A tyrosine on the target's N-terminal helix sits amid the hydrophobic side chains of this site, offering both a ring to pack against and a hydroxyl for hydrogen bonds. The target is an Rrf2 family transcriptional regulator from unclassified Elusimicrobiota, and the binder is a nanobody. Every structure and binding outcome here is computed, and nothing has been measured.

Target: MILIWYHYIMKLINRDVDYSVRALAHIAANAPEVVPVTLMEDKLGVSRPFLRKILQKLNRAGVLRSKKGRGGGFVLARKPDRIFLRELINIFRGSIALNDCMFGGRLCQNHKTCLLRRKLGIIEKNMLAEVDAITLKTLIA

Starting nanobody: QLQLVESGGGLVQAGGSMRLSCAASRNIVLLLVGWHRQAPGKQRELVAKIFLGATEYADSVKGRFTISRDNTKNTVYLQMNSLKVEDTAVYYCAADEFLRGPTYWGQGTQVTVSS

A model of the two together, with the target as the first chain:
């Protein structure tokens, strides 16, 4: 059971989600100062194109605000307790069901009688309830 | 980088209860955290582990021990009830970050159960 939870969460938190959390944590630590992309690039040890992709998606989603020009960069658009891990997962991965990871989304045609699908749905619901409680504040506390 | 500090060990009579704490130096929300124990002359063995809402126990402690956590305190607990002399060991807290990352260990806390 615990290995199912661990593998599911590790698949949800891919490289994009992981670095989005790291970037947001760095920006939160420097609030209210504007954080330049070059500073984050150095701190996180990733390429500028990859980092810009992450930051631009976060800006489009209303998680970050950008400031252009000299002295430009990013600040949080919302407080850390209002930035949810679930929304970061949605931004970079979209929704994913546990049975999609195991069966390619073709679990059991007879949905009403499939006990495996019912059991996997309960597991997924419980895991997502735990994930829904996680905010940036929770992750940087 | 991650430091774990156990506390709460000591001497207790058989049938008694004790609660161990494992304080982490940083956030534990997405860590797989567990308790292990090592009795004199024996190999270290898993006692219990927790990841988010999922828990797992060694057969020898099921129904007697409960692992839990408080994410606001970055602390994992082991509630030990109905203690037996064979529960006597040094208890270690361990945490894994990612499946292939290093395991971080605490210093251990002695639990002694007298008959």
């Amino acid at each position: 059971m615990i290995l199912i939870w661990y593998h599911y969460i590790m698949k949800l938190i891919n490289r994009d989600v992981d670095y989005s959390v790291r970037a947001l944590a760095h920006i939160a630590a420097n609030a209210p100062e504007v954080v330049p992309v070059t500073l984050m690039e150095d701190k996180l040890g990733v390429s500028r194109p990859f980092l810009r992709k992450i930051l631009q998606k976060l800006n489009r989603a209303g998680v970050l605000r950008s400031k252009k020009g000299r002295g430009g960069g990013f600040v949080l658009a919302r407080k850390p307790d209002r930035i949810f891990l679930r929304e970061l997962i949605n931004i970079f991965r979209g929704s994913i069901a546990l049975n999609d990871c195991m069966f390619g989304g073709r679990l059991c045609q007879n949905h009403k009688t499939c006990l495996l699908r019912r059991k996997l749905g309960i597991i997924e619901k419980n895991m997502l309830a735990e994930v829904d409680a996680i905010t940036l504040k929770t992750l940087i506390a | 980088q991650l430091q774990l500090v156990e506390s709460g060990g000591g001497l207790v009579q058989a049938g008694g209860s004790m609660r161990l704490s494992c304080a982490a130096s940083r956030n534990i929300v997405l860590l797989l955290v567990g308790w292990h124990r090592q009795a004199p002359g024996k190999q270290r063995e898993l006692v219990a582990k927790i990841f988010l809402g999922a828990t797992e126990y060694a057969d020898s402690v099921k129904g007697r021990f409960t692992i839990s956590r408080d994410n606001t305190k970055n602390t994992v607990y082991l509630q030990m009830n109905s203690l037996k002399v064979e529960d006597t060991a040094v208890y270690y807290c361990a945490a894994d970050e990612f499946l292939r990352g290093p395991t971080y260990w605490g210093q251990g806390t002695q639990v002694t159960v007298s008959s």

Numbering runs sequentially along each chain, without an antibody scheme. The nanobody's CDR1 lies against target I13, I134, T138 and L139, CDR2 covers I2, W5, Y6 and I9, and CDR3 meets Y6 and M10. Each step makes substitutions in the baseline, the best nanobody so far.

What follows from V29I, I50L and A54S? V29 rests on target I134, T138 and L139, while I50 grazes target I2 and A54 packs against it.

Prediction: The trio is expected to weaken binding and is dropped. S54 adds a hydrogen bond to target W5, but I29 keeps only I134, suggesting that the larger side chain fits less well.

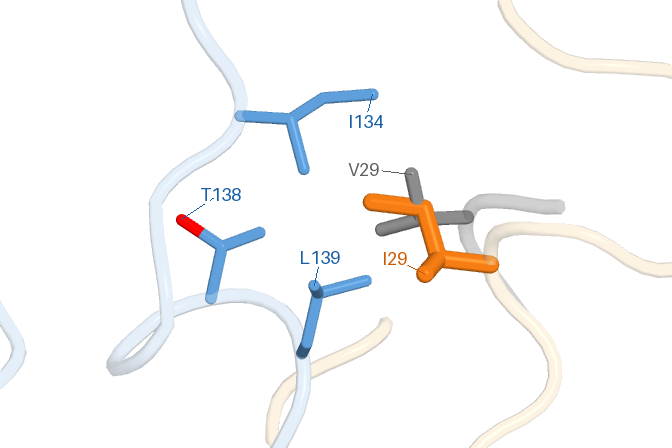
V29I beside target I134, T138 and L139, with the old side chain gray, the new one orange and target residues blue. Each close-up shows one of several predicted models, with close polar atoms joined by dashes; some don't hold up in repeat predictions, and the text doesn't count them.

How about N27F with F51N? N27 hydrogen-bonds to the target's T138 backbone and touches L139, and F51 lies across target I2, W5, Y6 and I9.

Prediction: Binding is predicted to weaken greatly, so the baseline stays. No reliable pose emerges, plausibly because a hydrogen-bonding amide and a broad hydrophobic contact are removed together.

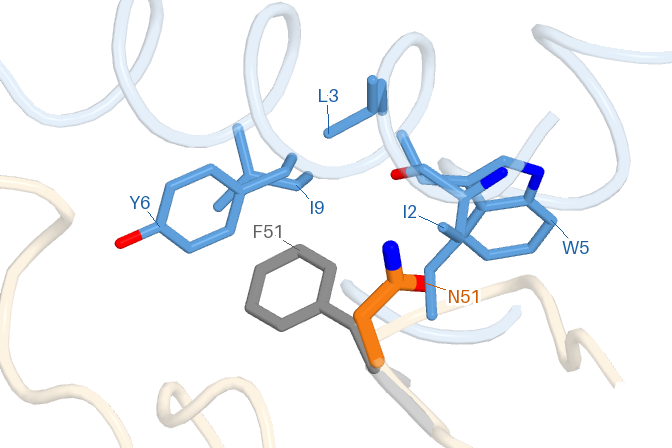
F51N laid onto the earlier pose, near target I2, W5, Y6 and I9.

What do G53A and E97D do, given that G53 only brushes target E130 and E97 hardly reaches target Y6?

Prediction: They are expected to strengthen binding, and both enter the baseline. A53 packs against target N126 and M127, and the D97 backbone hydrogen-bonds to Y6. The added methyl may fill a small gap, though either substitution could be responsible.

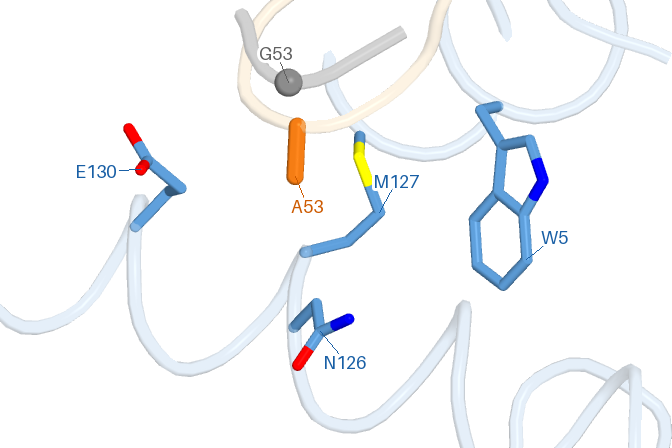
G53A with target W5, N126, M127 and E130.

What if N27F comes with E56I? In this baseline, N27 and E56 touch target L139 and I2 respectively, each hydrogen-bonding to its partner's backbone.

Prediction: The pair is predicted to weaken binding and is set aside. F27 and I56 touch the same partners, but their side chains cannot form hydrogen bonds, which probably explains the cost.

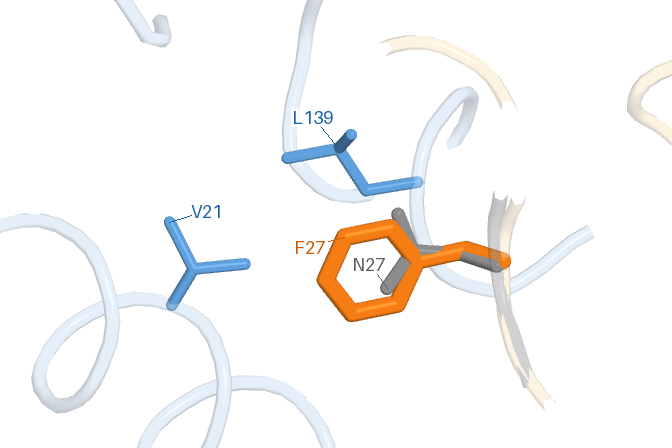
N27F near target V21 and L139, with the old binder laid onto the new pose.

Where do L30E and L52M lead? L30 nestles among target M10, I13, I134 and L139, and L52 meets target I9, M127 and E130.

Prediction: Modelled binding weakens sharply, with no dependable pose, and neither is kept. Burying a carboxylate among hydrophobic residues is the likelier problem, although the methionine may contribute.

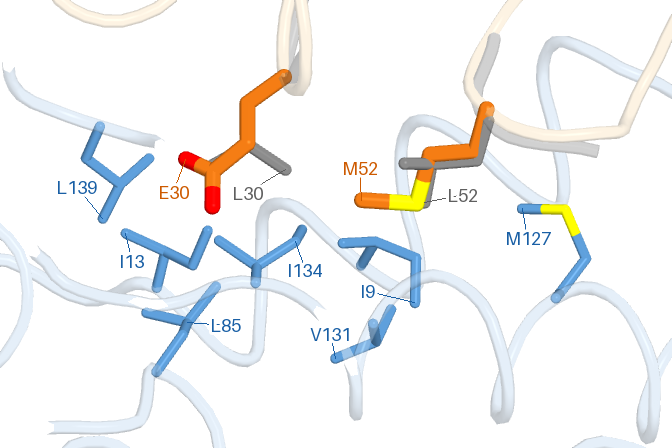
L30E and L52M laid onto the earlier pose, among target I9, I13, M127, I134 and L139.

How do R26W and F51V fare? R26 skims target A141, while F51 now spans target I2, W5, Y6, I9, M10 and M127.

Prediction: The baseline stands, as these are expected to weaken binding severely. The variant cannot be placed with confidence, and valine is presumably too short to cover what the ring covers.

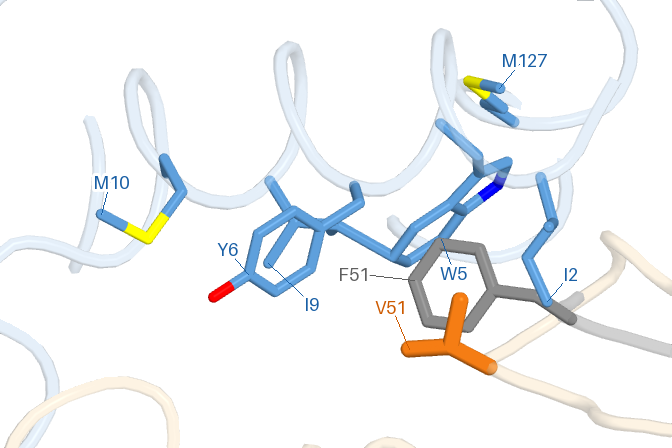
F51V with target I2, W5, Y6, I9, M10 and M127.

And F51I, L52I and L99N together? F51 and L52 share the surface around target I9 and M127, and L99 leans on target D18.

Prediction: Far weaker binding is predicted, without a trustworthy pose, and all are discarded. Isoleucine is still hydrophobic but branches near the backbone, so shape may matter here. The polar N99 could also play a part.

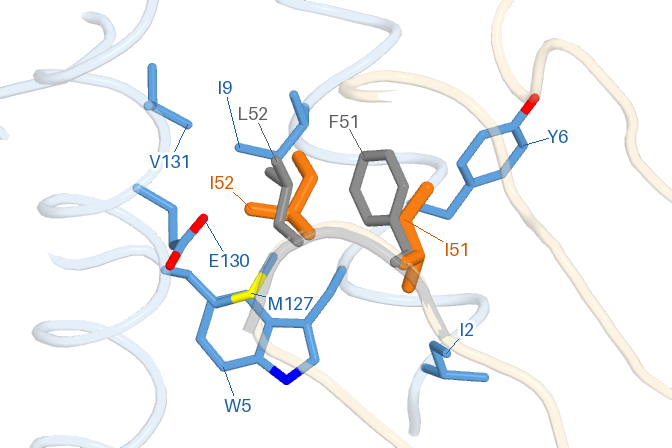
F51I and L52I laid onto the earlier pose, near target I2, Y6, I9, M127 and E130.

What happens when F51V and L52F shift the ring along by one position? F51 covers the target's N-terminal helix and M127, and L52 touches target I9, M127 and E130.

Prediction: The shift is computed to weaken binding greatly and is not adopted. No pose is convincing, which suggests that a ring at 52 cannot stand in for one at 51.

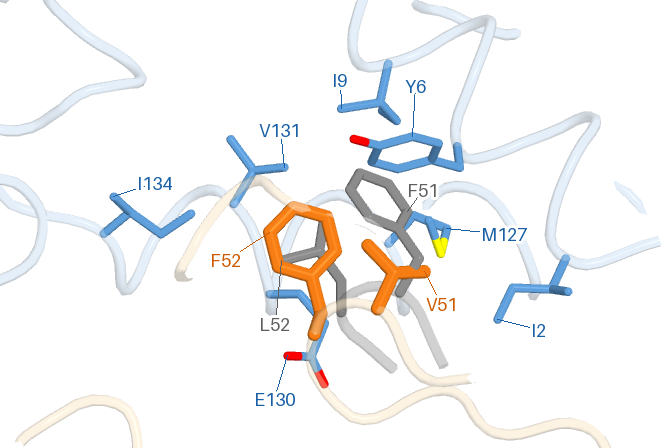
F51V and L52F with target I2, Y6, I9, M127 and E130.

What about F51L with L99Y? F51 reaches from target I2, W5 and Y6 across to I9, M10 and M127, and L99 contacts target D18.

Prediction: Predicted binding weakens by a wide margin, leaving the baseline in place. Y99 packs against target N14, R15 and D18 and hydrogen-bonds to the N14 backbone, but L51 lets go of I9, M10 and M127. Gains at the rim apparently do not repay losses at the centre.

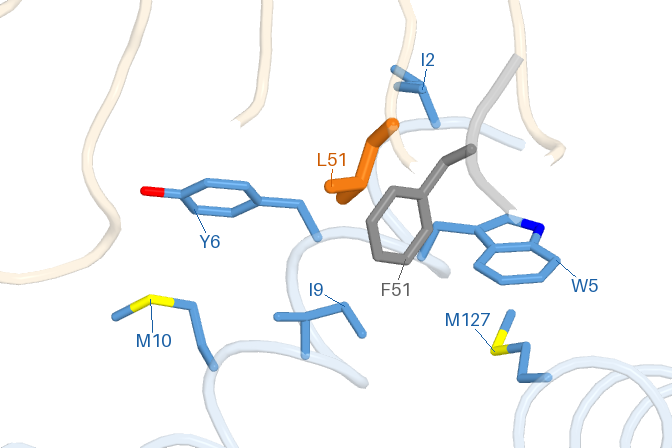
F51L with target I2, W5, Y6, I9, M10 and M127.

How does the interface respond to F51P and A54L? Both old residues touch target I2, with F51 extending along that helix and over to M127.

Prediction: This pair is expected to weaken binding drastically and is left behind. There is no reliable pose to inspect, but proline removes the aromatic surface and may distort CDR2, while leucine may crowd I2.

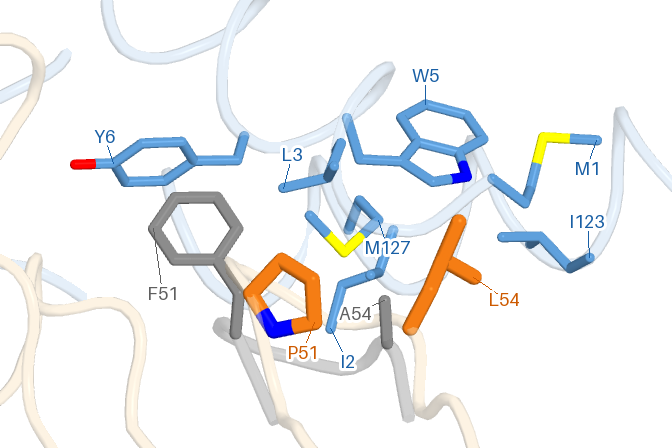
F51P and A54L laid onto the earlier pose, near target I2, W5, Y6 and M127.

What comes of L31I, A53G and P102Q? A53 sits against target N126 and M127, whereas L31 and P102 have no lasting contact with the target.

Prediction: The set is predicted to strengthen binding and becomes the baseline. I31 and Q102 make no steady contact either, G53 merely grazes target E130, and binder R69 loses its salt bridge to E130. Binder V29, A54 and D96 gain packing on target L139, M127 and Y6 respectively. These mixed changes do not clearly explain the result.

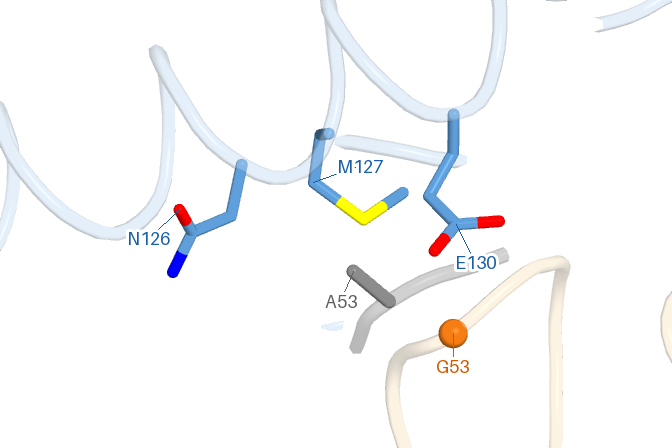
A53G with target N126, M127 and E130.

What if I31L and G53A restore the earlier residues? I31 has no steady partner, and G53 only skims target E130.

Prediction: Binding is expected to strengthen, and both are carried forward alongside Q102. L31 brushes target Y6, A53 packs against N126, M127 and E130, and the R69 salt bridge returns. Binder N27 also gains a backbone hydrogen bond with target A141. Alanine's packing is a plausible cause, though it is not tested alone.

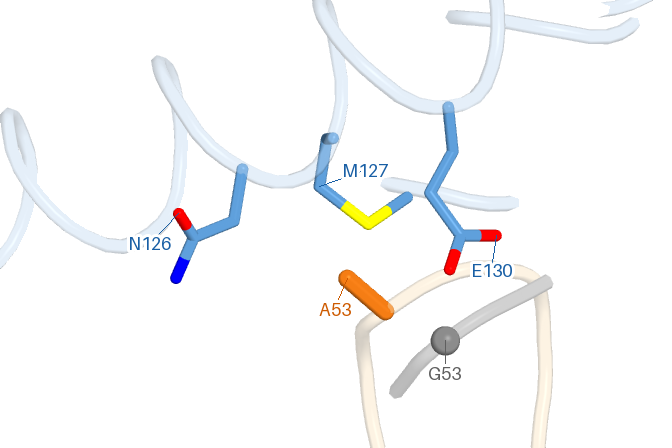
G53A with target N126, M127 and E130.

Where do L31M, A53S and T103I take the design? L31 lightly touches target Y6, A53 rests on N126, M127 and E130, and T103 has no regular contact.

Prediction: They are computed to weaken binding, so the baseline holds. M31 and I103 add no contacts. S53 trades packing for a hydrogen bond to target E130, which loses its salt bridge with binder R69, so the hydroxyl may compete for that carboxylate.

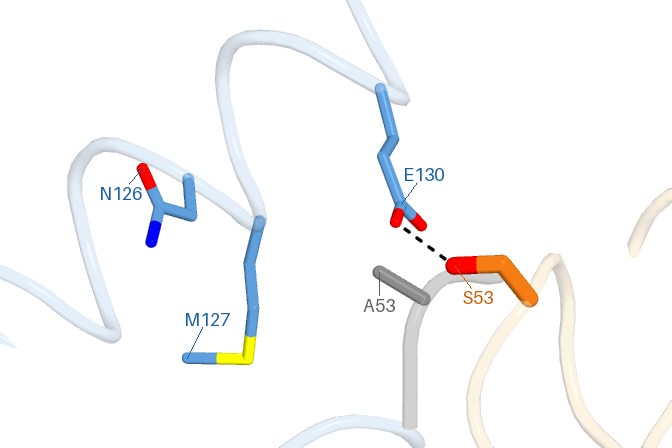
A53S with target N126, M127 and E130.

What is the effect of L30Q and L31H? L30 now sits among target M10, L85, I134 and L139, and L31 just reaches target Y6.

Prediction: Much weaker binding is expected, and neither stays. No credible pose is found, perhaps because glutamine, like glutamate, brings a polar group into a hydrophobic pocket.

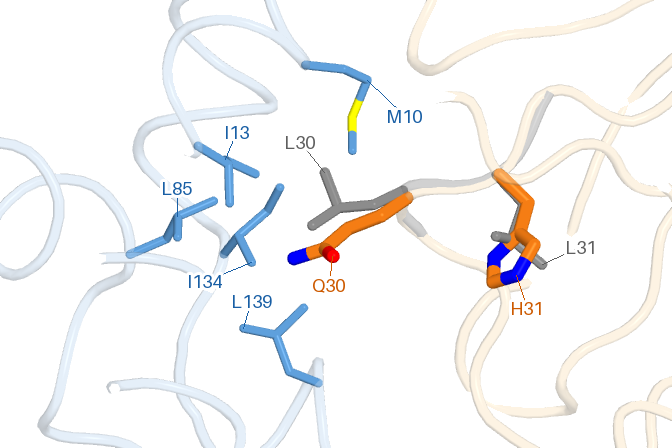
L30Q and L31H laid onto the earlier pose, among target M10, I13, L85, I134 and L139.

How about L30W with L32I? L30 occupies that same pocket, and L32 lies against target I2 and Y6.

Prediction: These are predicted to weaken binding greatly and are not retained. I32 keeps the same partners and W30 adds target I9 and I13, but binder N27 loses its bond to A141, V29 leaves T138, and F51 leaves M10. The bulky indole seems to push its neighbours out of place.

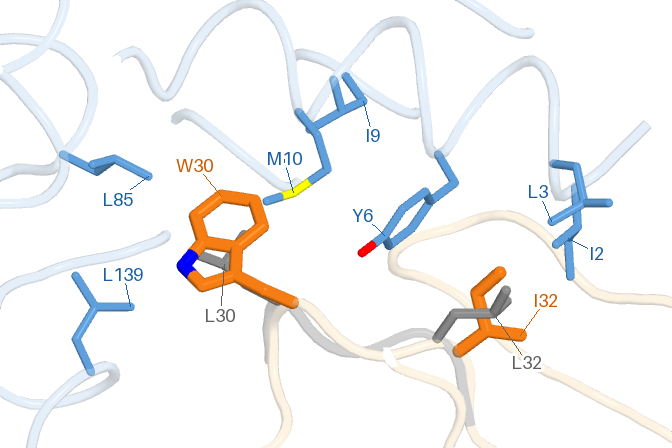
L30W and L32I with target I2, Y6, I9, M10, L85 and L139.

The best design overall comes from the I31L and G53A step. It differs from the start by G53A, E97D and P102Q, and is predicted to bind far more strongly, with a confidently modelled interface.

Final nanobody: QLQLVESGGGLVQAGGSMRLSCAASRNIVLLLVGWHRQAPGKQRELVAKIFLAATEYADSVKGRFTISRDNTKNTVYLQMNSLKVEDTAVYYCAADDFLRGQTYWGQGTQVTVSS

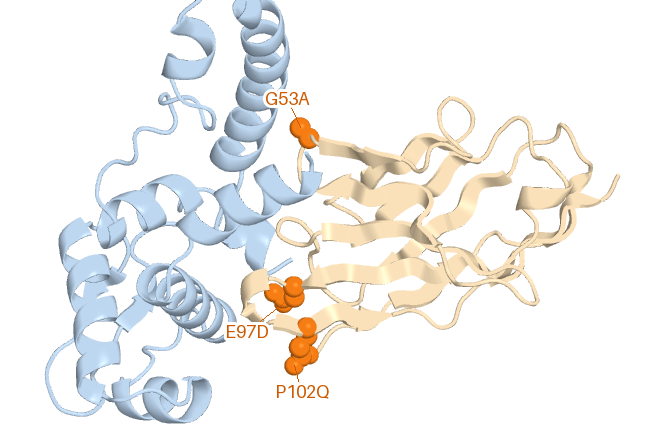
The final complex, with the target pale blue, the binder pale orange and side chains that differ from the start as orange spheres.

So what does this target want? The predictions favor a hydrophobic core with binder F51 across the target's N-terminal helix, flanked by L32 and L52, and with L30 in the pocket of target M10, L85, I134 and L139. Every variant replacing F51 or L30 fares far worse, although each carries other substitutions too. At binder position 53, alanine appears to suit the surface around target M127 best. Q102 is also favored, since it alone separates the best design from the earlier G53A and E97D baseline, though no direct contact explains why.

Around this core, the favored design has polar anchors: binder N27 bonds to the target's C-terminal backbone, D96 and the F98 backbone bond to target Y6, and R69 and R100 form salt bridges with target E130 and D18 respectively. The predictions argue against losing the aromatic ring at 51, putting polar or oversized side chains at 30, and trading hydrogen bonds at the rim for hydrophobic bulk.